Mutating a nanobody against a bacterial HPr domain-containing protein

The target, an HPr domain-containing protein from bacteria: MVEKEIWVENRLGLHARPAAQVAQLAQKFDGDIILEKDGARVNARDLLALLALDCPQGTRLVLRAIGPQAQEAAAAIFSLFARKFGEK

The starting binder, a nanobody (VHH) of 116 residues: EVQLVESGGGLVQAGGSLRLSCAASGSISGIDVMGWYRQAPGKQRVVVASIVSSGETFYSNSVKGRFTISRDNAKNTVYLQMNSLKPEDTAVYYCWLLDQSLRKYWGQGTQVTVSS

Predicted complex (target, then binder):
Amino acid sequence: MVEKEIWVENRLGLHARPAAQVAQLAQKFDGDIILEKDGARVNARDLLALLALDCPQGTRLVLRAIGPQAQEAAAAIFSLFARKFGEK
Amino acid sequence: EVQLVESGGGLVQAGGSLRLSCAASGSISGIDVMGWYRQAPGKQRVVVASIVSSGETFYSNSVKGRFTISRDNAKNTVYLQMNSLKPEDTAVYYCWLLDQSLRKYWGQGTQVTVSS
């Protein structure tokens, strides 16, 4: 299992476009990939669940990945957040 | 076309060290993640370590504390410093990368052999 804190750093937050990028990226890896906000956990592959988390700029999330590709999935998703989904 | 070239493999005694290098060249649209996989004889390819462009590192439990991954973004190169090597570290080590268009690339591999 891989566990990492990540922050939503782009100005508009985790809206439909970044959420779709997260979901699309998560689908490239086997295993469970979970994002948690304040105890609420969602599957990173579930676009609607990601949007329901309501993550404006500055939101702290915990990324958890379990399974044979947990490390590479976590690294990829961490990087996507760190580069602000290609947004300001 | 992205090309990955590994170097630094070889034969080493248990407890010894090796440093692997992997340089990326070609039509690179931005490198998001670089890392290392390994495949021991008769086993599946498994992840060893990964590093993102901002510098955060990720390690498998079997190598934590012994291996250090680093990257030189200017040279598009990733390194793996392998210390306290054990016979179970014997494998072909593959460099891999994920570009910002989410395409994965693999190197040809370099053999690491750790003898007792």
């Amino acid at each position: 299992m891989v566990e990492k804190e990540i922050w939503v750093e782009n100005r508009l937050g985790l809206h439909a476009r970044p959420a779709a990028q997260v979901a699309q990226l998560a689908q490239k890896f086997d295993g469970d990939i979970i994002l948690e906000k304040d105890g609420a956990r969602v599957n990173a592959r579930d676009l609607l669940a990601l949007l329901a988390l309501d993550c404006p700029q500055g939101t702290r999330l915990v990324l958890r990945a379990i399974g044979p590709q947990a490390q590479e999935a976590a690294a990829a998703i961490f990087s996507l957040f760190a580069r602000k989904f290609g947004e300001k | 076309e992205v090309q990955l070239v590994e170097s630094g493999g070889g034969l080493v005694q248990a407890g010894g060290s090796l440093r692997l290098s992997c340089a990326a060249s070609g039509s690179i649209s931005g490198i998001d993640v670089m890392g290392w996989y390994r495949q021991a004889p008769g086993k599946q390819r498994v992840v060893v370590a990964s590093i993102v462009s901002s510098g955060e590192t990720f390690y498998s439990n079997s190598v934590k504390g012994r291996f250090t991954i680093s990257r030189d973004n200017a040279k598009n190169t990733v390194y793996l410093q392998m210390n306290s090597l054990k016979p179970e570290d014997t494998a072909v080590y593959y460099c891999w990368l994920l570009d910002q268009s989410l395409r994965k690339y693999w190197g040809q591999g370099t053999q690491v052999t750790v003898s007792s």

The site centred on a helical stretch of the target from Q71 to R83, flanked by the strand residues V2 and K4 and by a patch around L25, K28 and F29. The nanobody met this surface with all three of its binding loops, CDR1, CDR2 and CDR3, and with framework residues such as Y37 and V47. Residues are numbered sequentially along each chain, without an antibody numbering scheme.

Nothing was measured here, and every structure and outcome was a computed prediction. Each mutation was made on the working design, meaning the best one up to that point, beginning with the starting sequence.

Design 1. As a result of V33I, predicted affinity for the target fell. V33, in the binder's CDR1, had rested against A75 on the target helix. Isoleucine is just as nonpolar but a carbon larger, and with it the binder could not be placed reliably. There may have been too little room beside the helix, and V33 was kept.

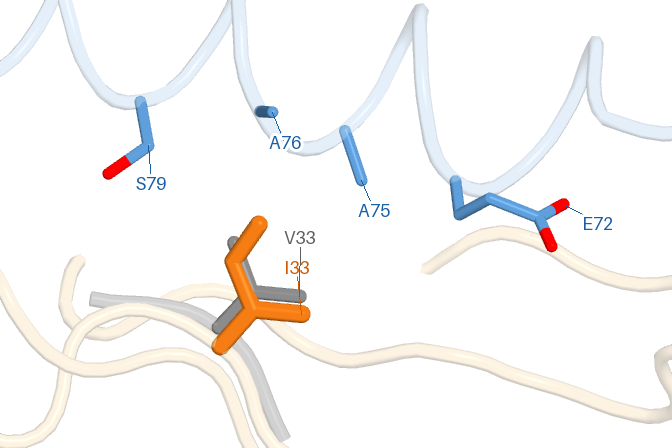
V33I near target E72, A75, A76 and S79, with the old side chain in gray, the new one in orange and target residues in blue. Throughout, dashed lines are the polar contacts of just the one model drawn; a bond that most other predictions lack is treated as absent in the text.

Design 2. With D32S in place, the binder was predicted to underperform the working design. D32, in CDR1, had hydrogen-bonded to target S79 and lain against target R83, forming a salt bridge with it. Serine can make hydrogen bonds but is shorter and uncharged. Its modelled complex was uncertain, so the loss of the charge pair was only a likely cause.

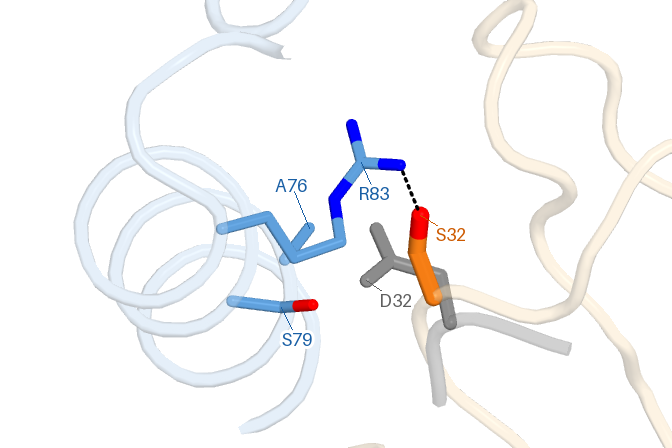
D32S beside target A76, S79 and R83.

Design 3. Given V52G, the design was expected to fall short of the working design in binding the target. V52, in CDR2, had covered target A75, F78 and S79. Glycine removes the side chain and makes the backbone more flexible. No dependable binding arrangement emerged, plausibly because a nonpolar contact with the helix had been taken away.

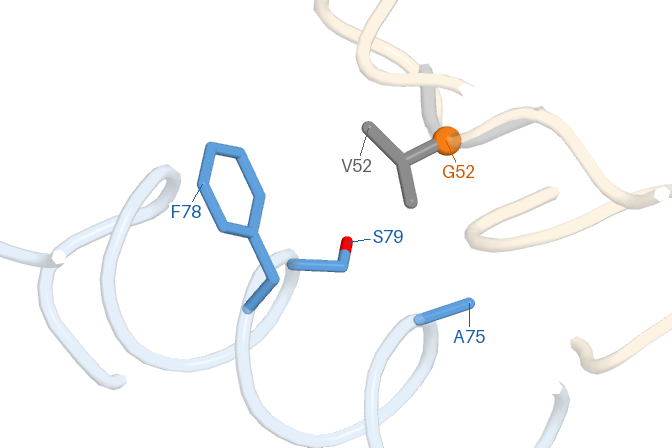
V52G, laid onto the earlier design's pose, with target A75, F78 and S79.

Design 4. Once D32T was in the sequence, computed affinity was lower. Threonine offers a hydroxyl and a methyl group, but like serine it cannot reproduce the aspartate's salt bridge to target R83. The new contacts were too uncertain to read, though the added methyl apparently did not make up for what aspartate had supplied in CDR1.

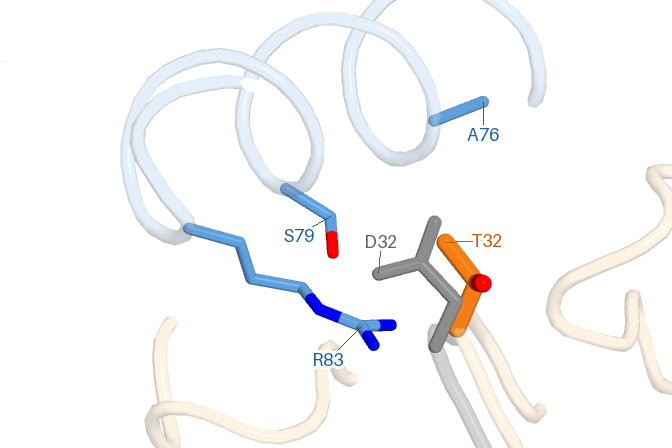
D32T beside target A76, S79 and R83.

Design 5. Taken alone, V52I was predicted to make the binder hold the target less tightly. It added a carbon where valine had met target A75, F78 and S79, and left the binder's placement in doubt. Since both removing and enlarging this CDR2 side chain had hurt, valine seemed about the size the space allowed.

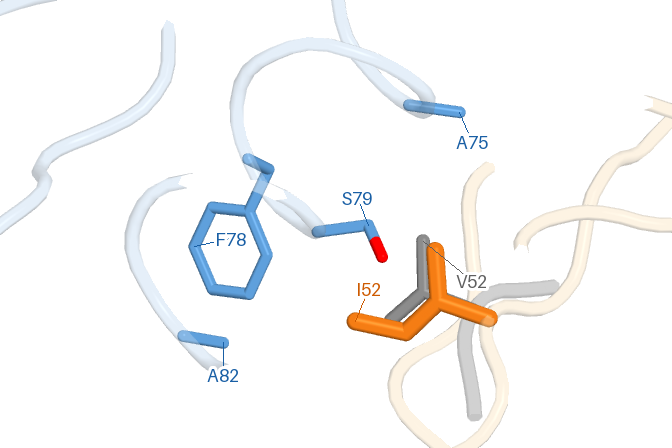
V52I with target A75, F78, S79 and A82.

Design 6. As a result of E56F, the binder lost predicted affinity. E56, in CDR2, had leaned on target F78, so an aromatic ring might have seemed a natural partner. However, target K4 also lay nearby, and an acid may suit that positively charged neighbour better. The phenylalanine design gave no trustworthy complex in which to check this.

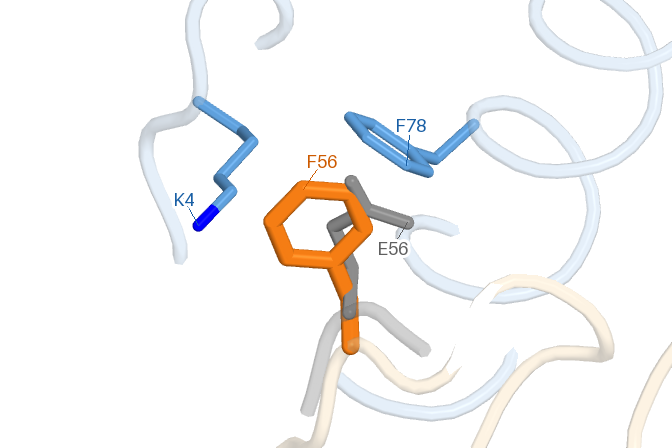
E56F next to target K4 and F78.

Design 7. With K104S in place, the binder trailed the working design in predicted binding. K104, in CDR3, had lain against target F29. Lysine carries its charge at the end of a long hydrocarbon chain, which can contact an aromatic ring. Serine probably lacked the reach, although its position could not be settled.

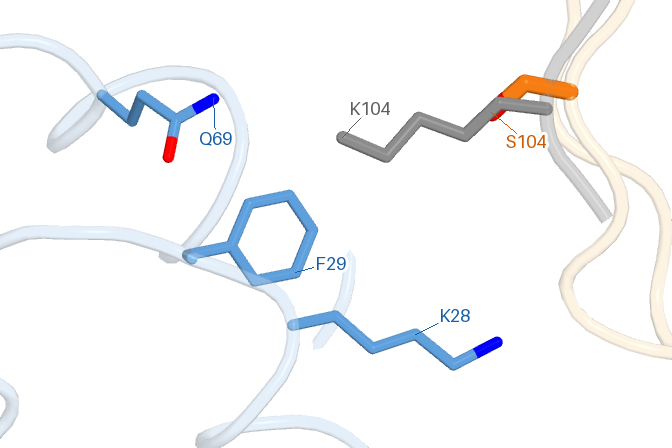
K104S near target K28, F29 and Q69.

Design 8. Given K104D, the design was expected to bind less well than the working design. An acid might in principle have paired with target K28, but no reliable structure supported that idea. Like serine, aspartate is short, and it may have been unable to replace the lysine's contact with target F29. The starting sequence remained the working design.

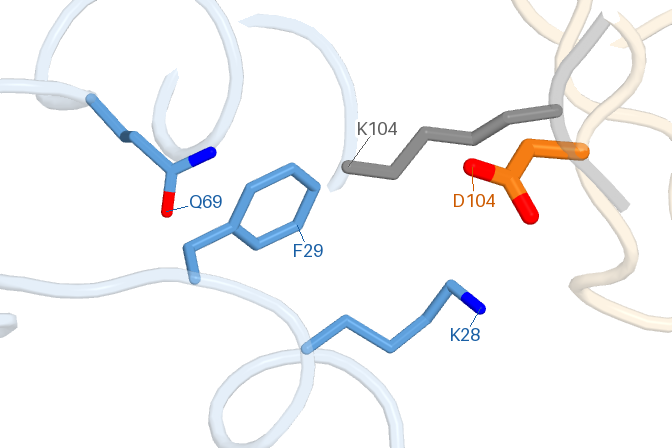
K104D near target K28, F29 and Q69.

Design 9. Once L102I was in the sequence, predicted affinity was higher. This CDR3 residue sat against target L25 and K28 both before and after the mutation, so the contacts alone did not explain the gain. Isoleucine branches closer to the backbone than leucine, and its shape may have better fitted the surface made by target L25 and the hydrocarbon part of K28. L102I was carried forward into the working design.

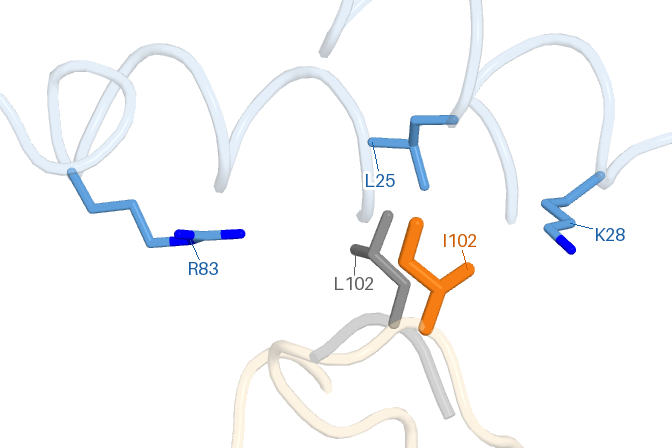
L102I with target L25, K28 and R83.

Design 10. Taken alone, D32Y was expected to loosen binding relative to the new working design. The tyrosine lay against target S79 and R83, but without the aspartate's hydrogen bond or salt bridge. The binder's Q100, in CDR3, also lost its contact with target R83. A large ring appeared to be a poor exchange for those polar interactions.

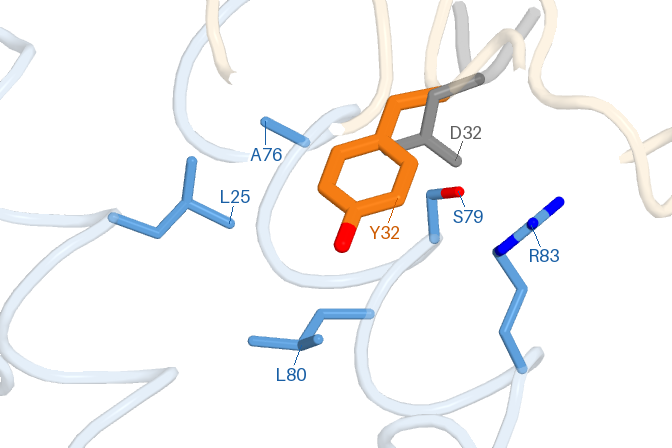
D32Y among target L25, A76, S79, L80 and R83.

Design 11. As a result of F58I, predicted affinity dropped sharply. F58, in CDR2, had spanned the target's strand residues V2 and K4 and its helix residues Q71, A74, A75 and F78. Isoleucine is hydrophobic too, but lacks the broad, flat ring. The binder no longer had a well-defined position, which suggested that this bridge between strand and helix had helped to anchor it.

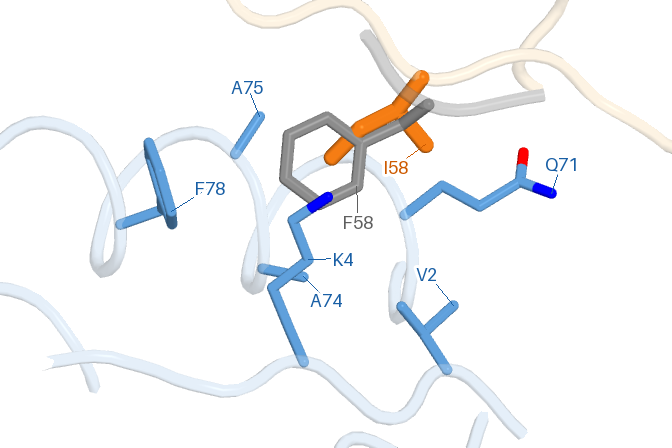
F58I among target V2, K4, Q71, A74, A75 and F78.

Design 12. With F58L in place, the binder was predicted to underperform the working design by a wide margin. Leucine branches at the same carbon as phenylalanine, making it a closer mimic, yet it too gave no convincing complex. The surface between target V2 and F78 seemed to need the size or flatness of the ring as well as its hydrophobicity, and F58 stayed.

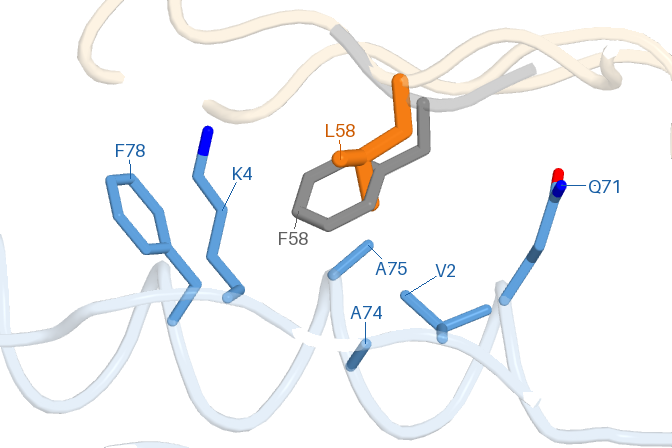
F58L among target V2, K4, Q71, A74, A75 and F78.

Design 13. Given Y59L, the design was expected to roughly equal the working design in binding. Y59, in CDR2, had only grazed target Q71, and leucine did the same. The neighbouring binder residue S60 gained a hydrogen bond to target Q71, without any clear benefit. So marginal a contact apparently did not require the ring, but the mutation was not carried forward.

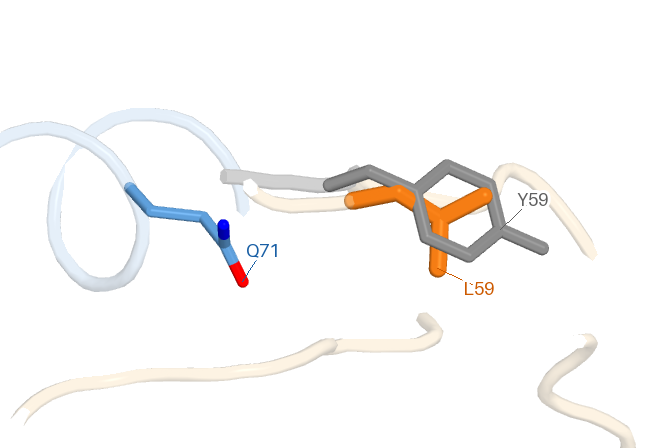
Y59L beside target Q71.

Design 14. Once D32E was in the sequence, modelled affinity was lower. Glutamate kept both the hydrogen bond to target S79 and the salt bridge to target R83, but the binder's Q100 no longer rested against that arginine. The extra carbon may have disturbed the local geometry. Together with the serine, threonine and tyrosine designs, this suggested that length mattered here as well as charge.

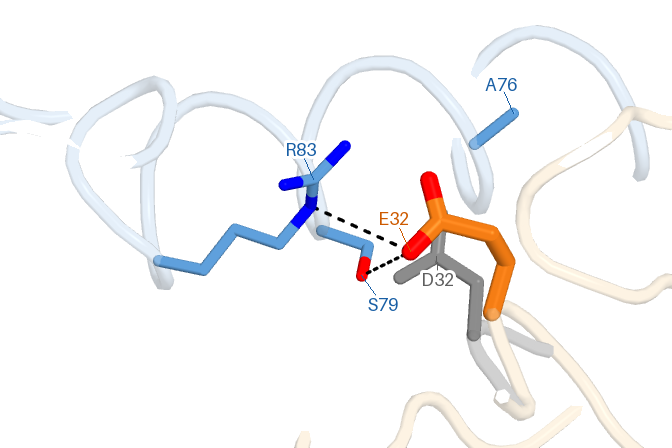
D32E beside target A76, S79 and R83.

Design 15. Taken alone, K104F was predicted to make binding far weaker. In the working design, this CDR3 lysine only brushed target K28, F29 and Q69, and such light contacts did not explain so large a loss. With phenylalanine the complex was unresolved. A rigid, uncharged ring may have fitted this partly polar edge poorly, despite the aromatic target F29 nearby.

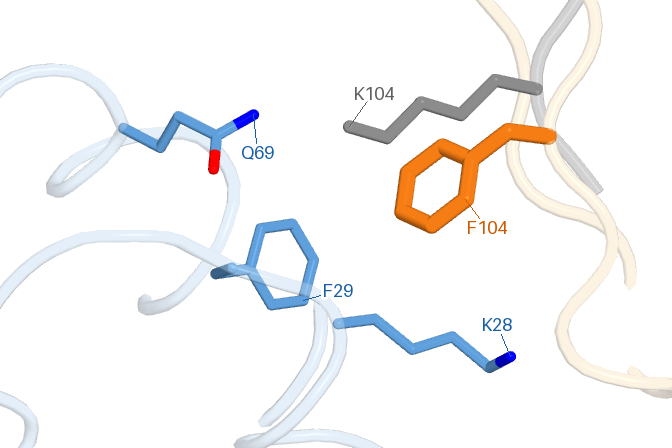
K104F near target K28, F29 and Q69.

Design 16. As a result of I102M, predicted affinity rose greatly. Methionine kept the isoleucine's contacts with target L25 and K28 and extended to Q21 and Q24. Its longer, unbranched side chain probably let CDR3 follow that helix further. The binder's CDR1 gained contacts too: D32 settled against target S79 and added a backbone hydrogen bond to it, while V33 reached target A76. The M102 sequence became the working design.

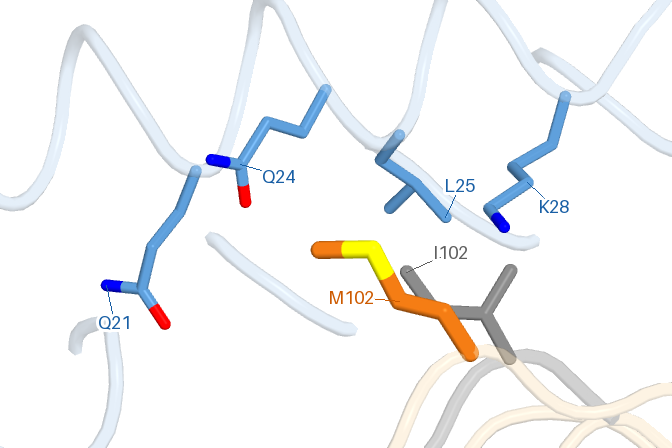
I102M with target Q21, Q24, L25 and K28.

Design 17. With M102E in place, the binder fell far behind the working design in predicted binding. Glutamate still touched target L25 and K28 but gave up Q21 and Q24, and the binder's D32 fitted less closely against target S79. No salt bridge to target K28 appeared. Placing a charge against a leucine probably cost favorable interactions with water and returned little, so M102 was kept.

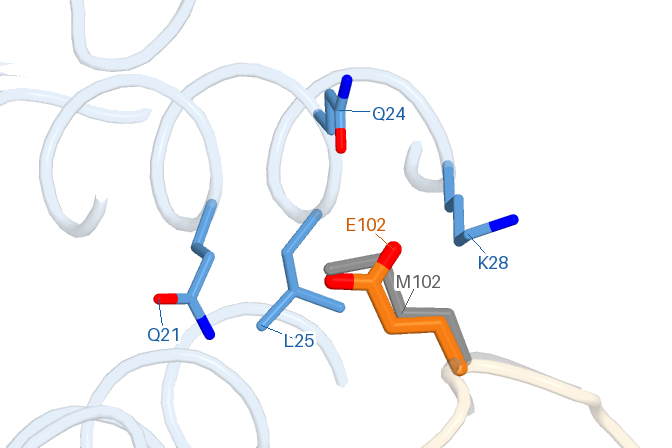
M102E with target Q21, Q24, L25 and K28.

Design 18. Given Y59K, the design was expected to fall short of the working design in binding. Lysine, like tyrosine, made only glancing contact with target Q71, but elsewhere in CDR2 the binder's E56 stopped packing against target K4. Since leucine had been tolerated here in an earlier working design, the added positive charge was a likelier cause than the missing ring.

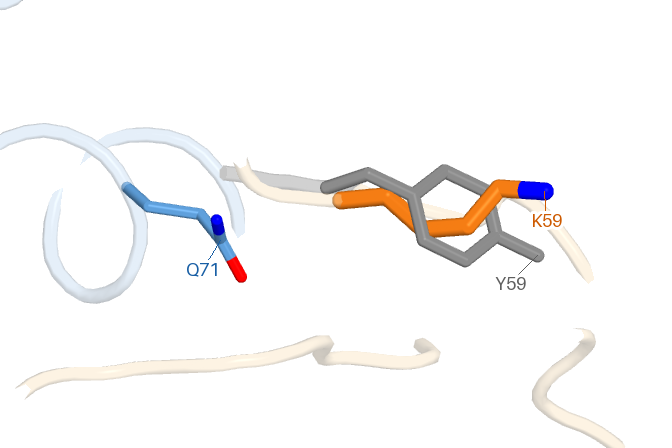
Y59K beside target Q71.

Design 19. Once K104F was in the sequence, this time alongside M102, computed affinity was much lower. In this working design, K104 hydrogen-bonded to the backbone of target K28 and lay against target F29. A phenylalanine side chain cannot donate such a bond, and the binder again could not be placed with confidence. The better fit at position 102 evidently did not make the ring tolerable.

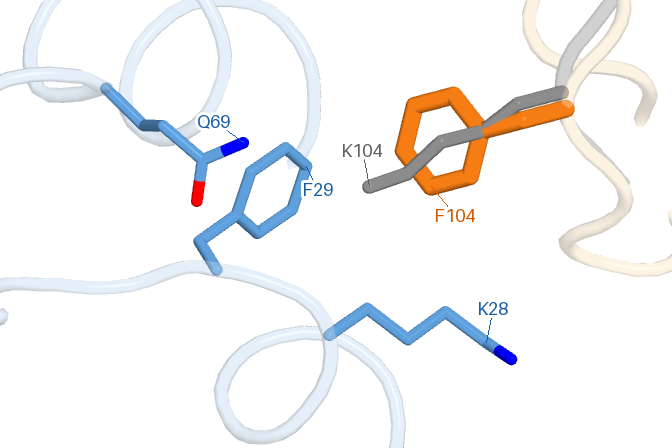
K104F near target K28, F29 and Q69.

The best overall was design 16, which was predicted to bind far better than the start and had a confidently modelled interface. It differed from the starting nanobody only by L102M, reached by way of isoleucine.

The final sequence: EVQLVESGGGLVQAGGSLRLSCAASGSISGIDVMGWYRQAPGKQRVVVASIVSSGETFYSNSVKGRFTISRDNAKNTVYLQMNSLKPEDTAVYYCWLLDQSMRKYWGQGTQVTVSS

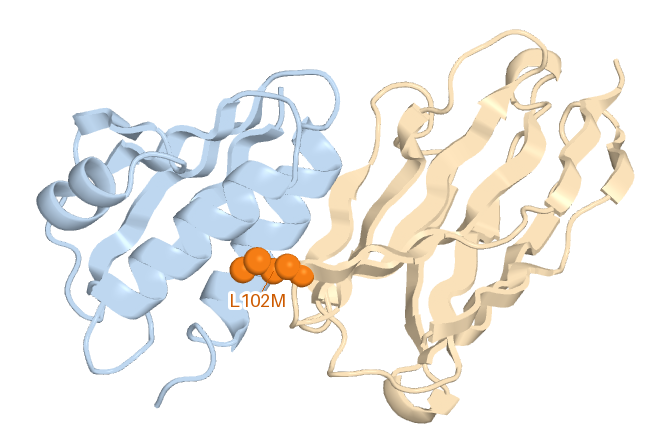
The whole final complex, with the target in pale blue, the binder in pale orange and the side chain changed by L102M as orange spheres.

Against this target, the predictions favored a binder that fitted the Q71 to R83 helix closely and reached the surfaces on either side. They favored an aromatic ring at binder position 58, bridging target V2 and K4 to the helix, and a long, flexible, nonpolar methionine at 102, lying along target Q21, Q24, L25 and K28. At binder position 32 they preferred the short acid aspartate, paired with target S79 and R83. Compact valines at binder positions 33 and 52 suited the helix face around target A75, while binder E56 formed a salt bridge with target K4 and binder K104 reached target F29 and the backbone of K28. The binder's Y37, V47, S50, W96 and L98 completed the interface around target Q71, E72 and A76, and its Q100 lay against target R83, but their preferences went untested.

The predictions argued most strongly against replacing the ring at binder position 58 with a branched aliphatic side chain, putting an acid at 102, or putting phenylalanine at 104. They also disfavored shortening K104, enlarging either valine, removing the V52 side chain, making 56 aromatic, and every replacement tried for D32, including the longer acid. Position 59 accepted leucine but not lysine, a sign that even a residue at the margin of this site could not be changed freely.